# Designing a nanobody against an Fe-S oxidoreductase

The target is an Fe-S oxidoreductase from Actinomycetota, or possibly one domain of it.

Target sequence: MGRLARLAWASPTSLVGILLLPFFRKRWVTRGIILAEGASWPRRLGWKYRAITFGHIVLALEELDEKTLAHELEHVRQYEKAGILYVPLYLLASLRAVLKGGHYYRDNSFEVAARRAAGSAGRRA

Starting nanobody, numbered sequentially along the chain: EVQLVESGGGLVQAGGSLRLSCVASGIDISDDILAWYRQPPGNERDWVATINPEGTRYADSVKGRFTVSRDNAKNTLYLQMNSLEPEDTATYYCWDIYENIWGQGTLVTVSS

Co-folded model of the target and the binder:
């Protein structure tokens, strides 16, 4: 499946990201992944994270460093493997984390894997 | 199999120049996010530079002296290092961020 075809036929999650693209200052493409950077309005709505991934769409409040990029790109890889099943599997992972007495986000296996991918990055000088 | 292979390291006098190459196989890197990192002896890897389709970024310590570029025809990432200082001595690695693949590294030694 080509990169453009994956983006065009992406799950409802990617559609949400696509609809949000115009509200960011800058957009660029890598490997069929759209990165949108630059917005202040999500923090005014209570958003606490630097970035979020909707399928093949990565939305970021500011330019991302390599560590954060690795984190979000792991979510894209997870999405590419699970396809339309990504959201249900992610929610099951959160439920499983809570049932084991952990945090629904920090102990979610998808988030653990994303943090591991980010951890391979070296430090910034 | 996806591989990144660095080359071009060696011994150079302070003030000299080197060009490092990172040849990719098994993937097309033409629109990838690629980074150079370096690991000084006995230290952690430090970020050096990143290239993506939008542009390039550099660590403050190398800005103005190092230039990252890519040759899509050769599927190769380059790091041109000018005005080398002894502090630039390190093993230099290339990293494809999406694939999460590192090269084996190439040693650069800058003598005073």
């Amino acid at each position: 499946m080509g990169r453009l075809a994956r983006l065009a036929w992406a799950s409802p999650t990617s559609l949400v990201g696509i609809l949000l693209l115009p509200f960011f200052r800058k957009r660029w493409v890598t490997r069929g992944i759209i990165l949108a950077e630059g917005a202040s309005w999500p923090r005014r709505l209570g958003w606490k994270y630097r970035a979020i991934t909707f399928g093949h769409i990565v939305l970021a409040l500011e330019e991302l460093d390599e560590k954060t990029l690795a984190h979000e790109l792991e979510h894209v890889r997870q999405y590419e493997k699970a396809g339309i099943l990504y959201v249900p599997l992610y929610l099951l992972a959160s439920l499983r984390a809570v049932l084991k007495g952990g945090h629904y986000y920090r102990d979610n296996s998808f988030e653990v894997a994303a943090r591991r991918a980010a951890g391979s990055a070296g430090r910034r000088a | 199999e996806v591989q990144l292979v660095e080359s071009g390291g060696g011994l150079v006098q302070a003030g000299g120049s080197l060009r490092l190459s990172c040849v990719a196989s098994g993937i097309d890197i033409s629109d990838d996010i690629l980074a150079w990192y370096r690991q000084p002896p006995g230290n952690e890897r430090d970020w050096v530079a990143t290239i993506n389709p939008e542009g390039t970024r550099y660590a403050d310590s190398v800005k103005g002296r190092f230039t990252v570029s890519r040759d899509n025809a050769k599927n190769t990432l380059y790091l041109q290092m000018n005005s080398l200082e002894p502090e630039d001595t390190a093993t230099y690695y290339c990293w494809d961020i999406y694939e999460n693949i590192w090269g084996q590294g190439t040693l650069v030694t800058v003598s005073s």

All structures and effects on binding described here come from computational prediction, not from laboratory measurement.

## Trial 1: P53L

Q: What does P53L, in the nanobody's CDR2, do to the starting design?

A: Predicted affinity is lower, so the starting design remains the parent, the best design so far. Proline rests against target W28 and T30, whereas leucine only grazes target V29. The compact ring probably fits this strand surface better.

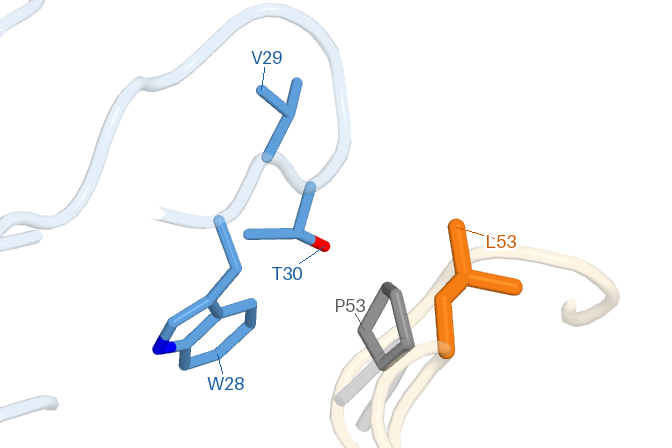
P53L beside target W28, V29 and T30, with the old side chain gray, the new one orange and target residues blue. These views use one predicted model apiece and draw its polar contacts as dashes; a bond that most other predictions lack is treated as absent in the text.

## Trial 2: Y98F

Q: Y98F removes a hydroxyl group from CDR3. What follows?

A: The modelled interaction is about as strong as before, and the parent stays. Phenylalanine keeps tyrosine's contacts with target R31, I33 and L73 and adds T30, but the hydrogen bonds to target R77 and E80 disappear. They seem dispensable, or else offset by new contacts.

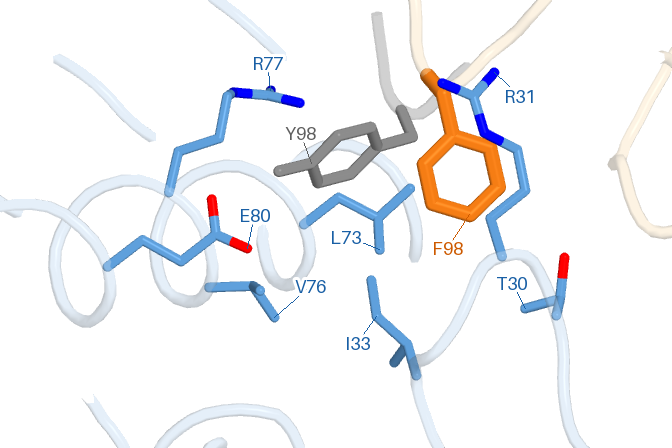
Y98F among target R31, I33, L73, R77 and E80.

## Trial 3: R57Y

Q: How does the design fare with R57Y in CDR2?

A: It is predicted to bind far worse and is dropped. Arginine forms salt bridges with target E63 and E66, which a neutral ring cannot do. The variant has no reliably placed complex, so lost charge and awkward bulk cannot be told apart as causes.

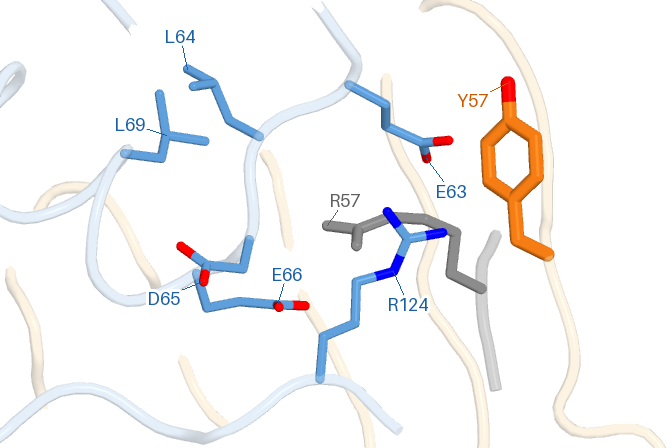
R57Y near target E63, E66 and R124.

## Trial 4: D31S, R57H and Y98G

Q: What if each CDR takes a substitution, through D31S, R57H and Y98G?

A: Predicted affinity is much lower, and none is kept. The binding arrangement becomes uncertain. In the parent, these positions hydrogen-bond to target T30 and R31, pair with target E63 and E66, and cover the patch around target L73. Disturbing any of these could contribute.

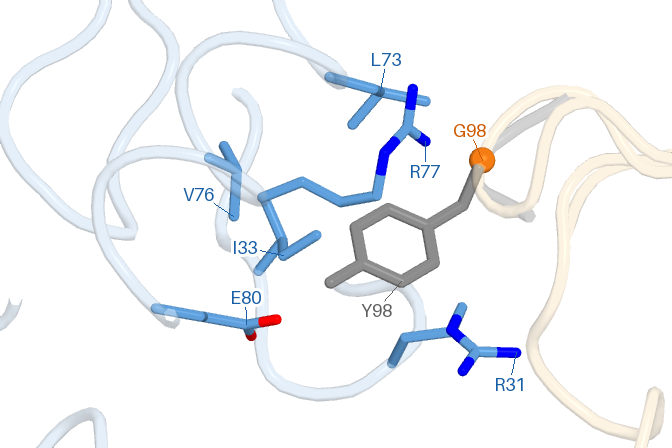
Y98G, with the variant laid onto the parent's pose, near target R31, I33, L73 and R77.

## Trial 5: D32A

Q: D32A takes a negative charge out of CDR1. How does the prediction respond?

A: Predicted affinity hardly moves, leaving the parent in place. The salt bridge from position 32 to target R31 goes, but binder D96 now pairs with that arginine, and binder I27 and D31 lean against it. These neighbours may compensate.

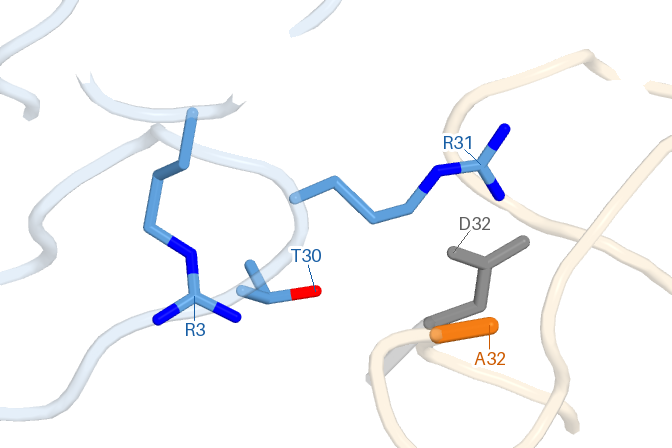
D32A alongside target R3, T30 and R31.

## Trial 6: T50N, R57Y and N100W

Q: What comes of combining T50N and R57Y in CDR2 with N100W in CDR3?

A: The modelled interaction gets far weaker, and the set is discarded. In the parent, T50 hydrogen-bonds to target E66 and N100 to target S120, but the variant cannot be positioned with confidence. R57Y alone causes a large loss, so this says little about its companions.

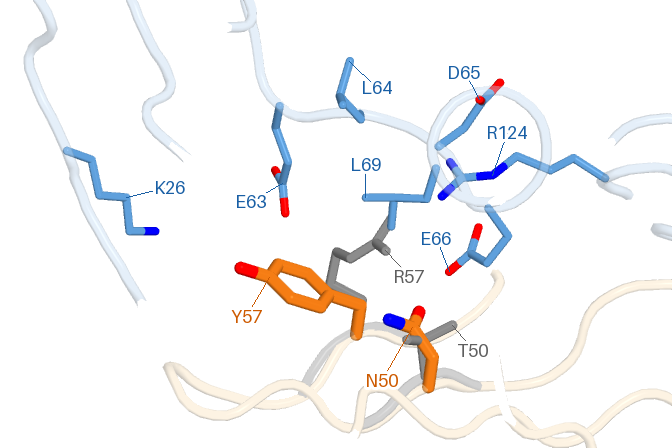
R57Y and T50N, overlaid on the parent's pose, near target E63, E66 and L69.

## Trial 7: E99L

Q: What happens when E99L swaps a CDR3 acid for a hydrophobic residue?

A: The variant is predicted to bind about equally well and is not adopted. The glutamate's salt bridge with target R31 is lost, and leucine only brushes target R31 and R77. New framework contacts with target R123 and R124 may make up the difference.

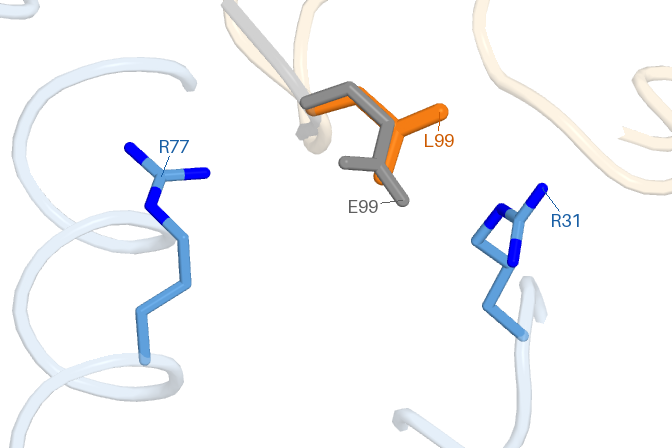
E99L next to target R31 and R77.

## Trial 8: D31N, I97L and Y98Q

Q: How do D31N in CDR1 and I97L and Y98Q in CDR3 perform together?

A: Predicted affinity is essentially unchanged, as is the parent. N31 retains the backbone hydrogen bond to target T30. L97 still meets target E66 and L69 but leaves A70 and L73, while Q98 gives up target I33 and L73. New hydrogen bonds, from L97's backbone to target R77 and from Q98 to target T30, may balance the reduced packing.

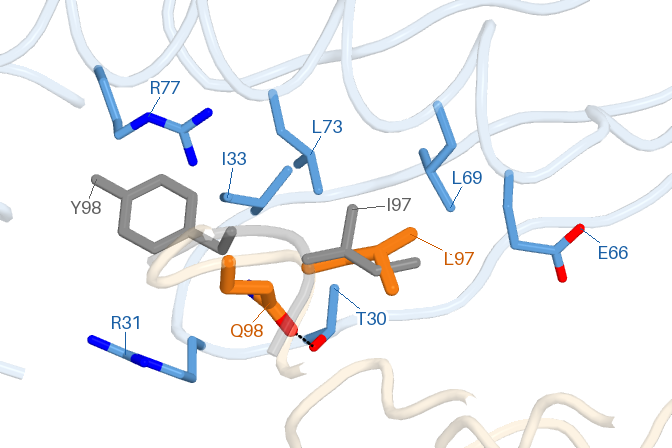
Y98Q and I97L amid target T30, R31, E66, L69 and R77.

## Trial 9: G55R

Q: G55R puts a long, positive side chain into CDR2. What is the result?

A: The modelled interaction gets stronger, and this variant becomes the parent. Glycine has no lasting contact with the target, whereas arginine forms salt bridges with target E37 and E63 and lies against the latter. Reaching these acids apparently outweighs sitting near the positive target K26.

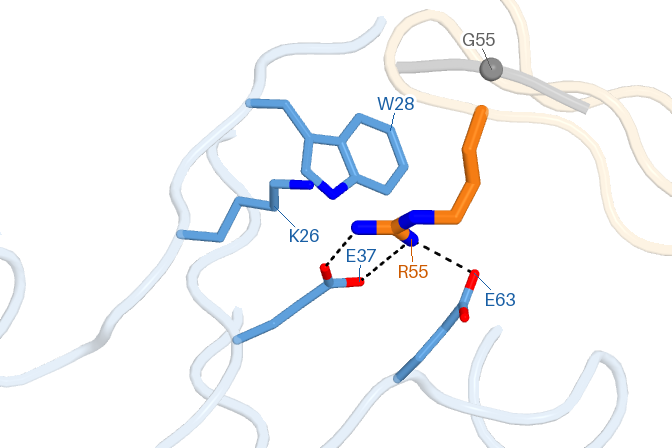
G55R with target K26, W28, E37 and E63.

## Trial 10: D32Q

Q: With R55 in place, what does D32Q do in CDR1?

A: Predicted affinity stays level, so D32 remains. Glutamine still lies against target R31 and replaces the salt bridge with a hydrogen bond, while binder R57 loses its hold on target E63. As with alanine, the charge at 32 looks optional.

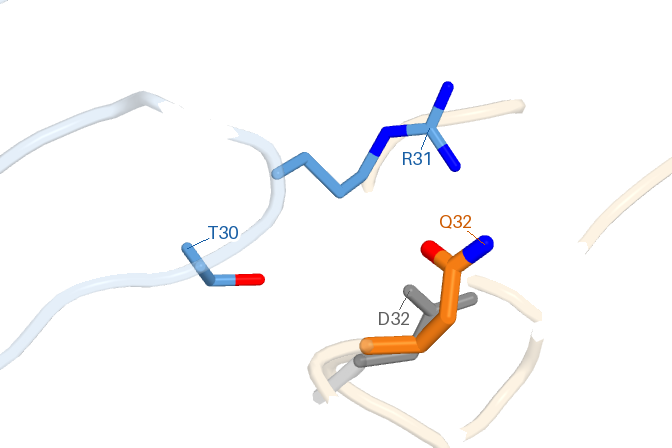
D32Q beside target T30 and R31.

## Trial 11: Y98M

Q: How does a flexible side chain, introduced by Y98M, fare in CDR3?

A: The design is predicted to bind worse, and the parent stands. Methionine touches target T30, R31 and L73 but loses target I33, R77 and E80. Binder I33 also parts from target W28. Since phenylalanine sheds the same hydrogen bonds without penalty, altered packing or added flexibility is the likelier cause.

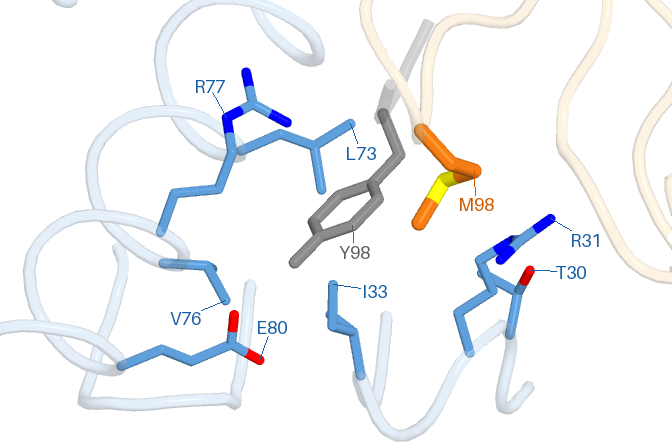
Y98M among target T30, R31, I33, L73 and R77.

## Trial 12: R55I, R57K and E99P

Q: What is the joint effect of R55I and R57K in CDR2 and E99P in CDR3?

A: Predicted affinity is far lower, and all are rejected. K57 preserves the salt bridges with target E63 and E66, but I55 loses those with E37 and E63, and P99 loses the one with target R31. Binder E54 also separates from target K26. Removing R55 plausibly hurts, though its share is not isolated.

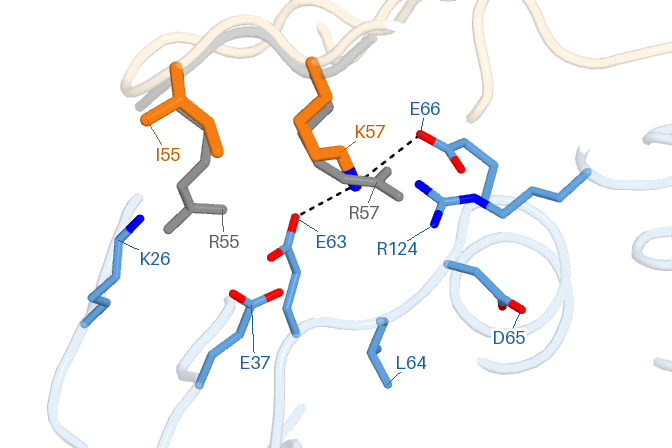
R57K and R55I near target K26, E37, E63 and E66.

## Trial 13: Y98V

Q: Y98V places a small, branched residue in CDR3. Where does that leave the design?

A: It is predicted to bind better, so V98 joins R55 in the parent. Valine keeps the contact with target R31 and the backbone hydrogen bond to target R77, while giving up target I33, L73 and E80. Binder I27 and D31 gain contacts with target R31 and T30, respectively. A compact residue may let CDR1 settle closer, although the contacts explain the gain only partly.

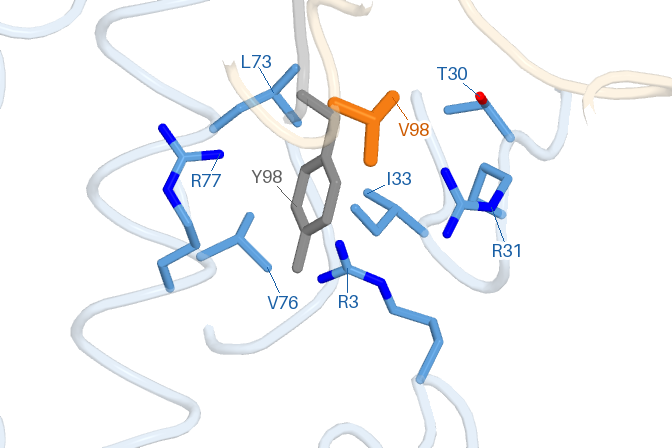
Y98V with target T30, R31, I33, L73 and R77.

## Trial 14: W95H, I97V and N100K

Q: What do W95H, I97V and N100K, all in CDR3, do together?

A: The modelled interaction gets weaker, and the parent is retained. H95 loses tryptophan's contacts with target A70 and A121, and V97 keeps target L69 but not E66 or A70. K100 gains a salt bridge with target E74, yet sits near the positive target R77. Thinner hydrophobic packing is a plausible cause, but no single substitution can be blamed.

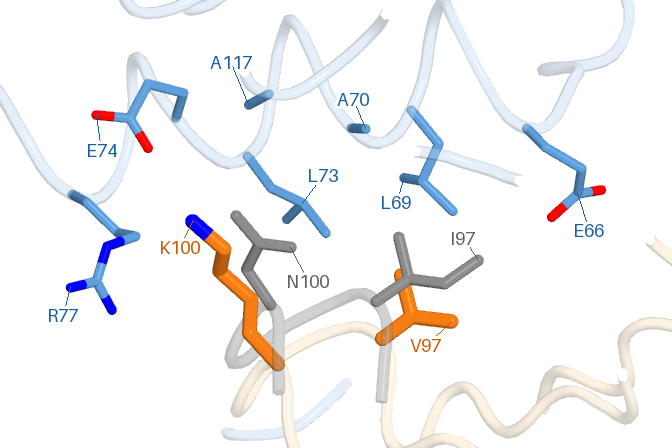
I97V and N100K facing target E66, L69, A70, E74 and R77.

## Trial 15: S30D

Q: What does adding an acid to CDR1 through S30D do?

A: It makes no appreciable difference to predicted affinity and is not kept. Neither serine nor aspartate steadily touches the target, which probably explains the indifference.

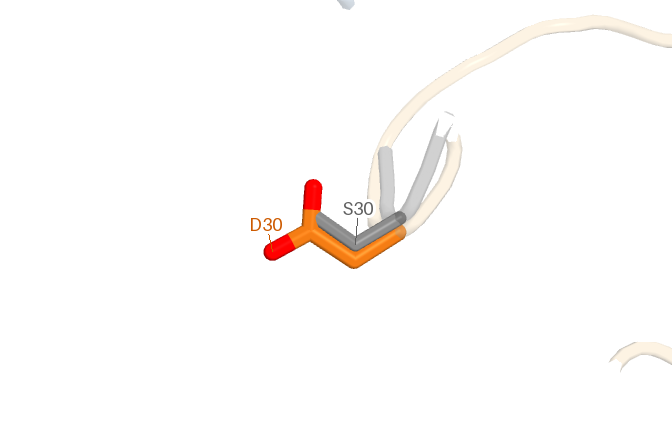
S30D, with no target residue close enough to be drawn.

## Trial 16: D32Q

Q: How does D32Q behave now that the parent carries V98?

A: The modelled interaction again holds steady, and the parent is unchanged. This time glutamine only skims target T30 and R31. Backbone hydrogen bonds form between binder D31 and target R31 and between binder R45 and target R123, and binder D46 pairs with R123, perhaps offsetting the lost salt bridge.

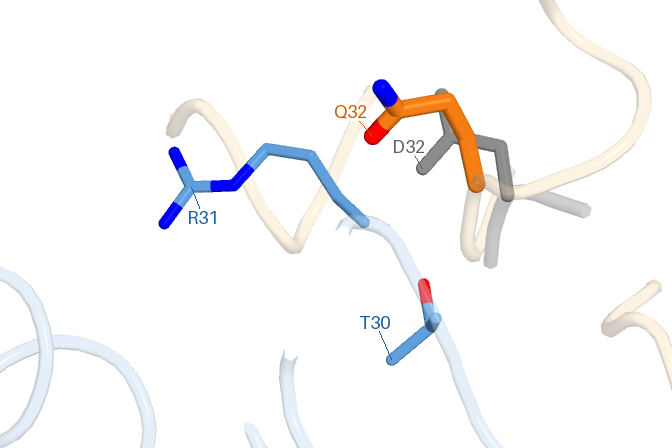
D32Q near target T30 and R31.

## Trial 17: N52D

Q: N52D turns a CDR2 amide into an acid of similar shape. What happens?

A: The variant is predicted to bind far worse and is set aside. Both residues lie against target W28, but binder I33 now loses that tryptophan, and binder D31 loses contacts with target T30 and R31. A charge may be costly to shield from water against an aromatic ring, especially with binder E54 nearby.

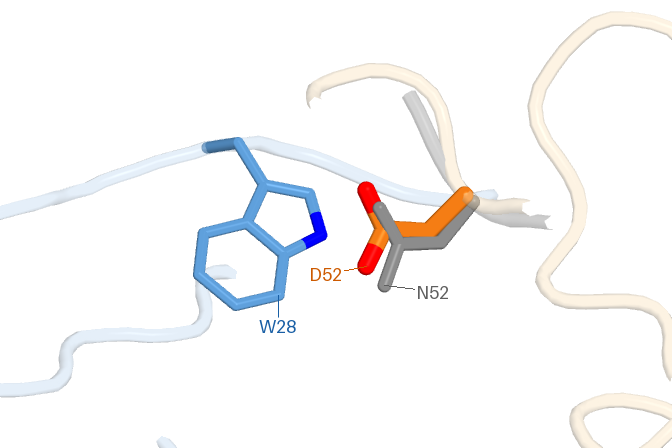
N52D beside target W28.

## Trial 18: D32Q, L34I and R57N

Q: What results from D32Q and L34I in CDR1 together with R57N in CDR2?

A: Predicted affinity is higher, and all three enter the parent. N57 hydrogen-bonds to target E63 in place of arginine's salt bridges with E63 and E66. Q32 has only glancing contact, and position 34 has no steady contact before or after. Binder D31 and R45 gain backbone hydrogen bonds with target R31 and R123, respectively, but D32Q alone brings those too without benefit.

The contacts therefore leave the gain unexplained, and no one substitution earns the credit. Position 57 evidently needs no positive charge in this design, perhaps because R55 now serves the acidic patch.

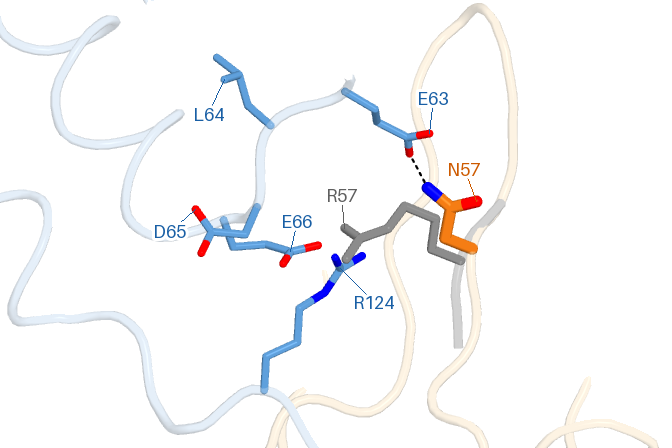
R57N near target E63, E66 and R124.

## Trial 19: E54V

Q: How does the design respond to E54V in CDR2?

A: The modelled interaction gets much weaker, so E54 stays. Valine still touches target K26 and W28 but cannot form the salt bridge with K26. Binder D31 also loses a hydrogen bond with target R31, and binder R45 and D46 lose their links to target R123. The charge pair may help hold the whole nanobody in position.

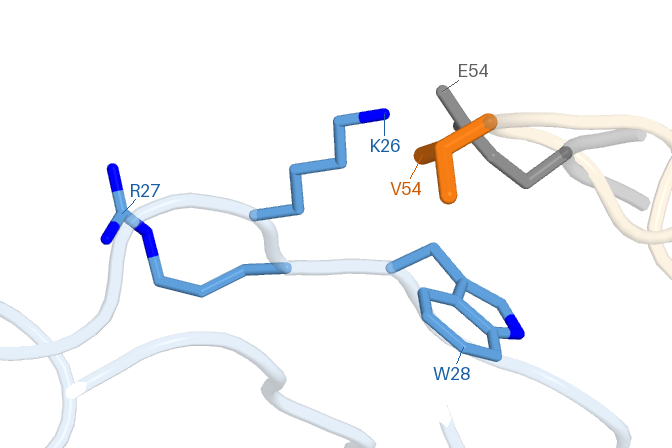
E54V alongside target K26, R27 and W28.

## The final design and what the target favors

The best design comes from trial 18. It carries D32Q, L34I, G55R, R57N and Y98V, has a confidently modelled interface, and is predicted to bind far better than the starting nanobody.

Final sequence: EVQLVESGGGLVQAGGSLRLSCVASGIDISDQIIAWYRQPPGNERDWVATINPERTNYADSVKGRFTVSRDNAKNTLYLQMNSLEPEDTATYYCWDIVENIWGQGTLVTVSS

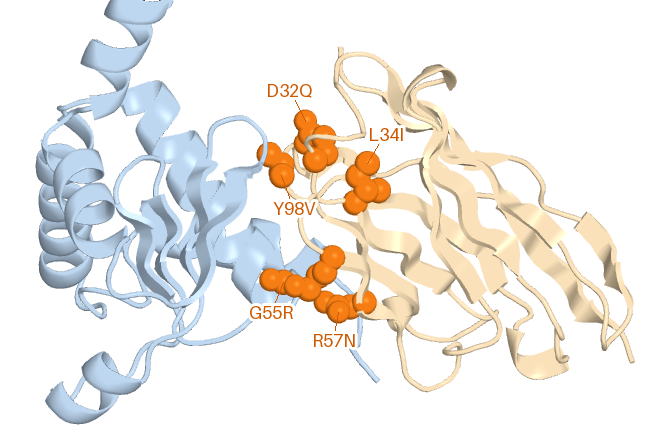
The whole final complex, with the target pale blue, the binder pale orange and the side chains that differ from the start as orange spheres.

In CDR2, the predictions favor matched charges: an acid at 54 for target K26 and an arginine at 55 for target E37 and E63. Beside them, target W28 is best met by compact, neutral N52 and P53, along with hydrophobic I33 from the binder's CDR1. A small polar asparagine suits position 57, at least alongside the other final substitutions.

In CDR3, they favor substantial hydrophobic residues, W95 and I97, against the helix bearing target L69 and A70, though these are varied only in combinations. At 98, valine does better than an aromatic ring or methionine. Binder D31 hydrogen-bonds to target T30 and R31, and binder T50 and W47 to target E66, while framework residues Y37, R45, D46, W47 and W102 line target S120 to R124. These framework positions are never varied, so their importance is inferred from contacts alone.

Binder positions 30, 32 and 99 tolerate the single substitutions tried. The predictions argue against aspartate at 52, leucine at 53, valine in place of the acid at 54, tyrosine at 57 and methionine at 98.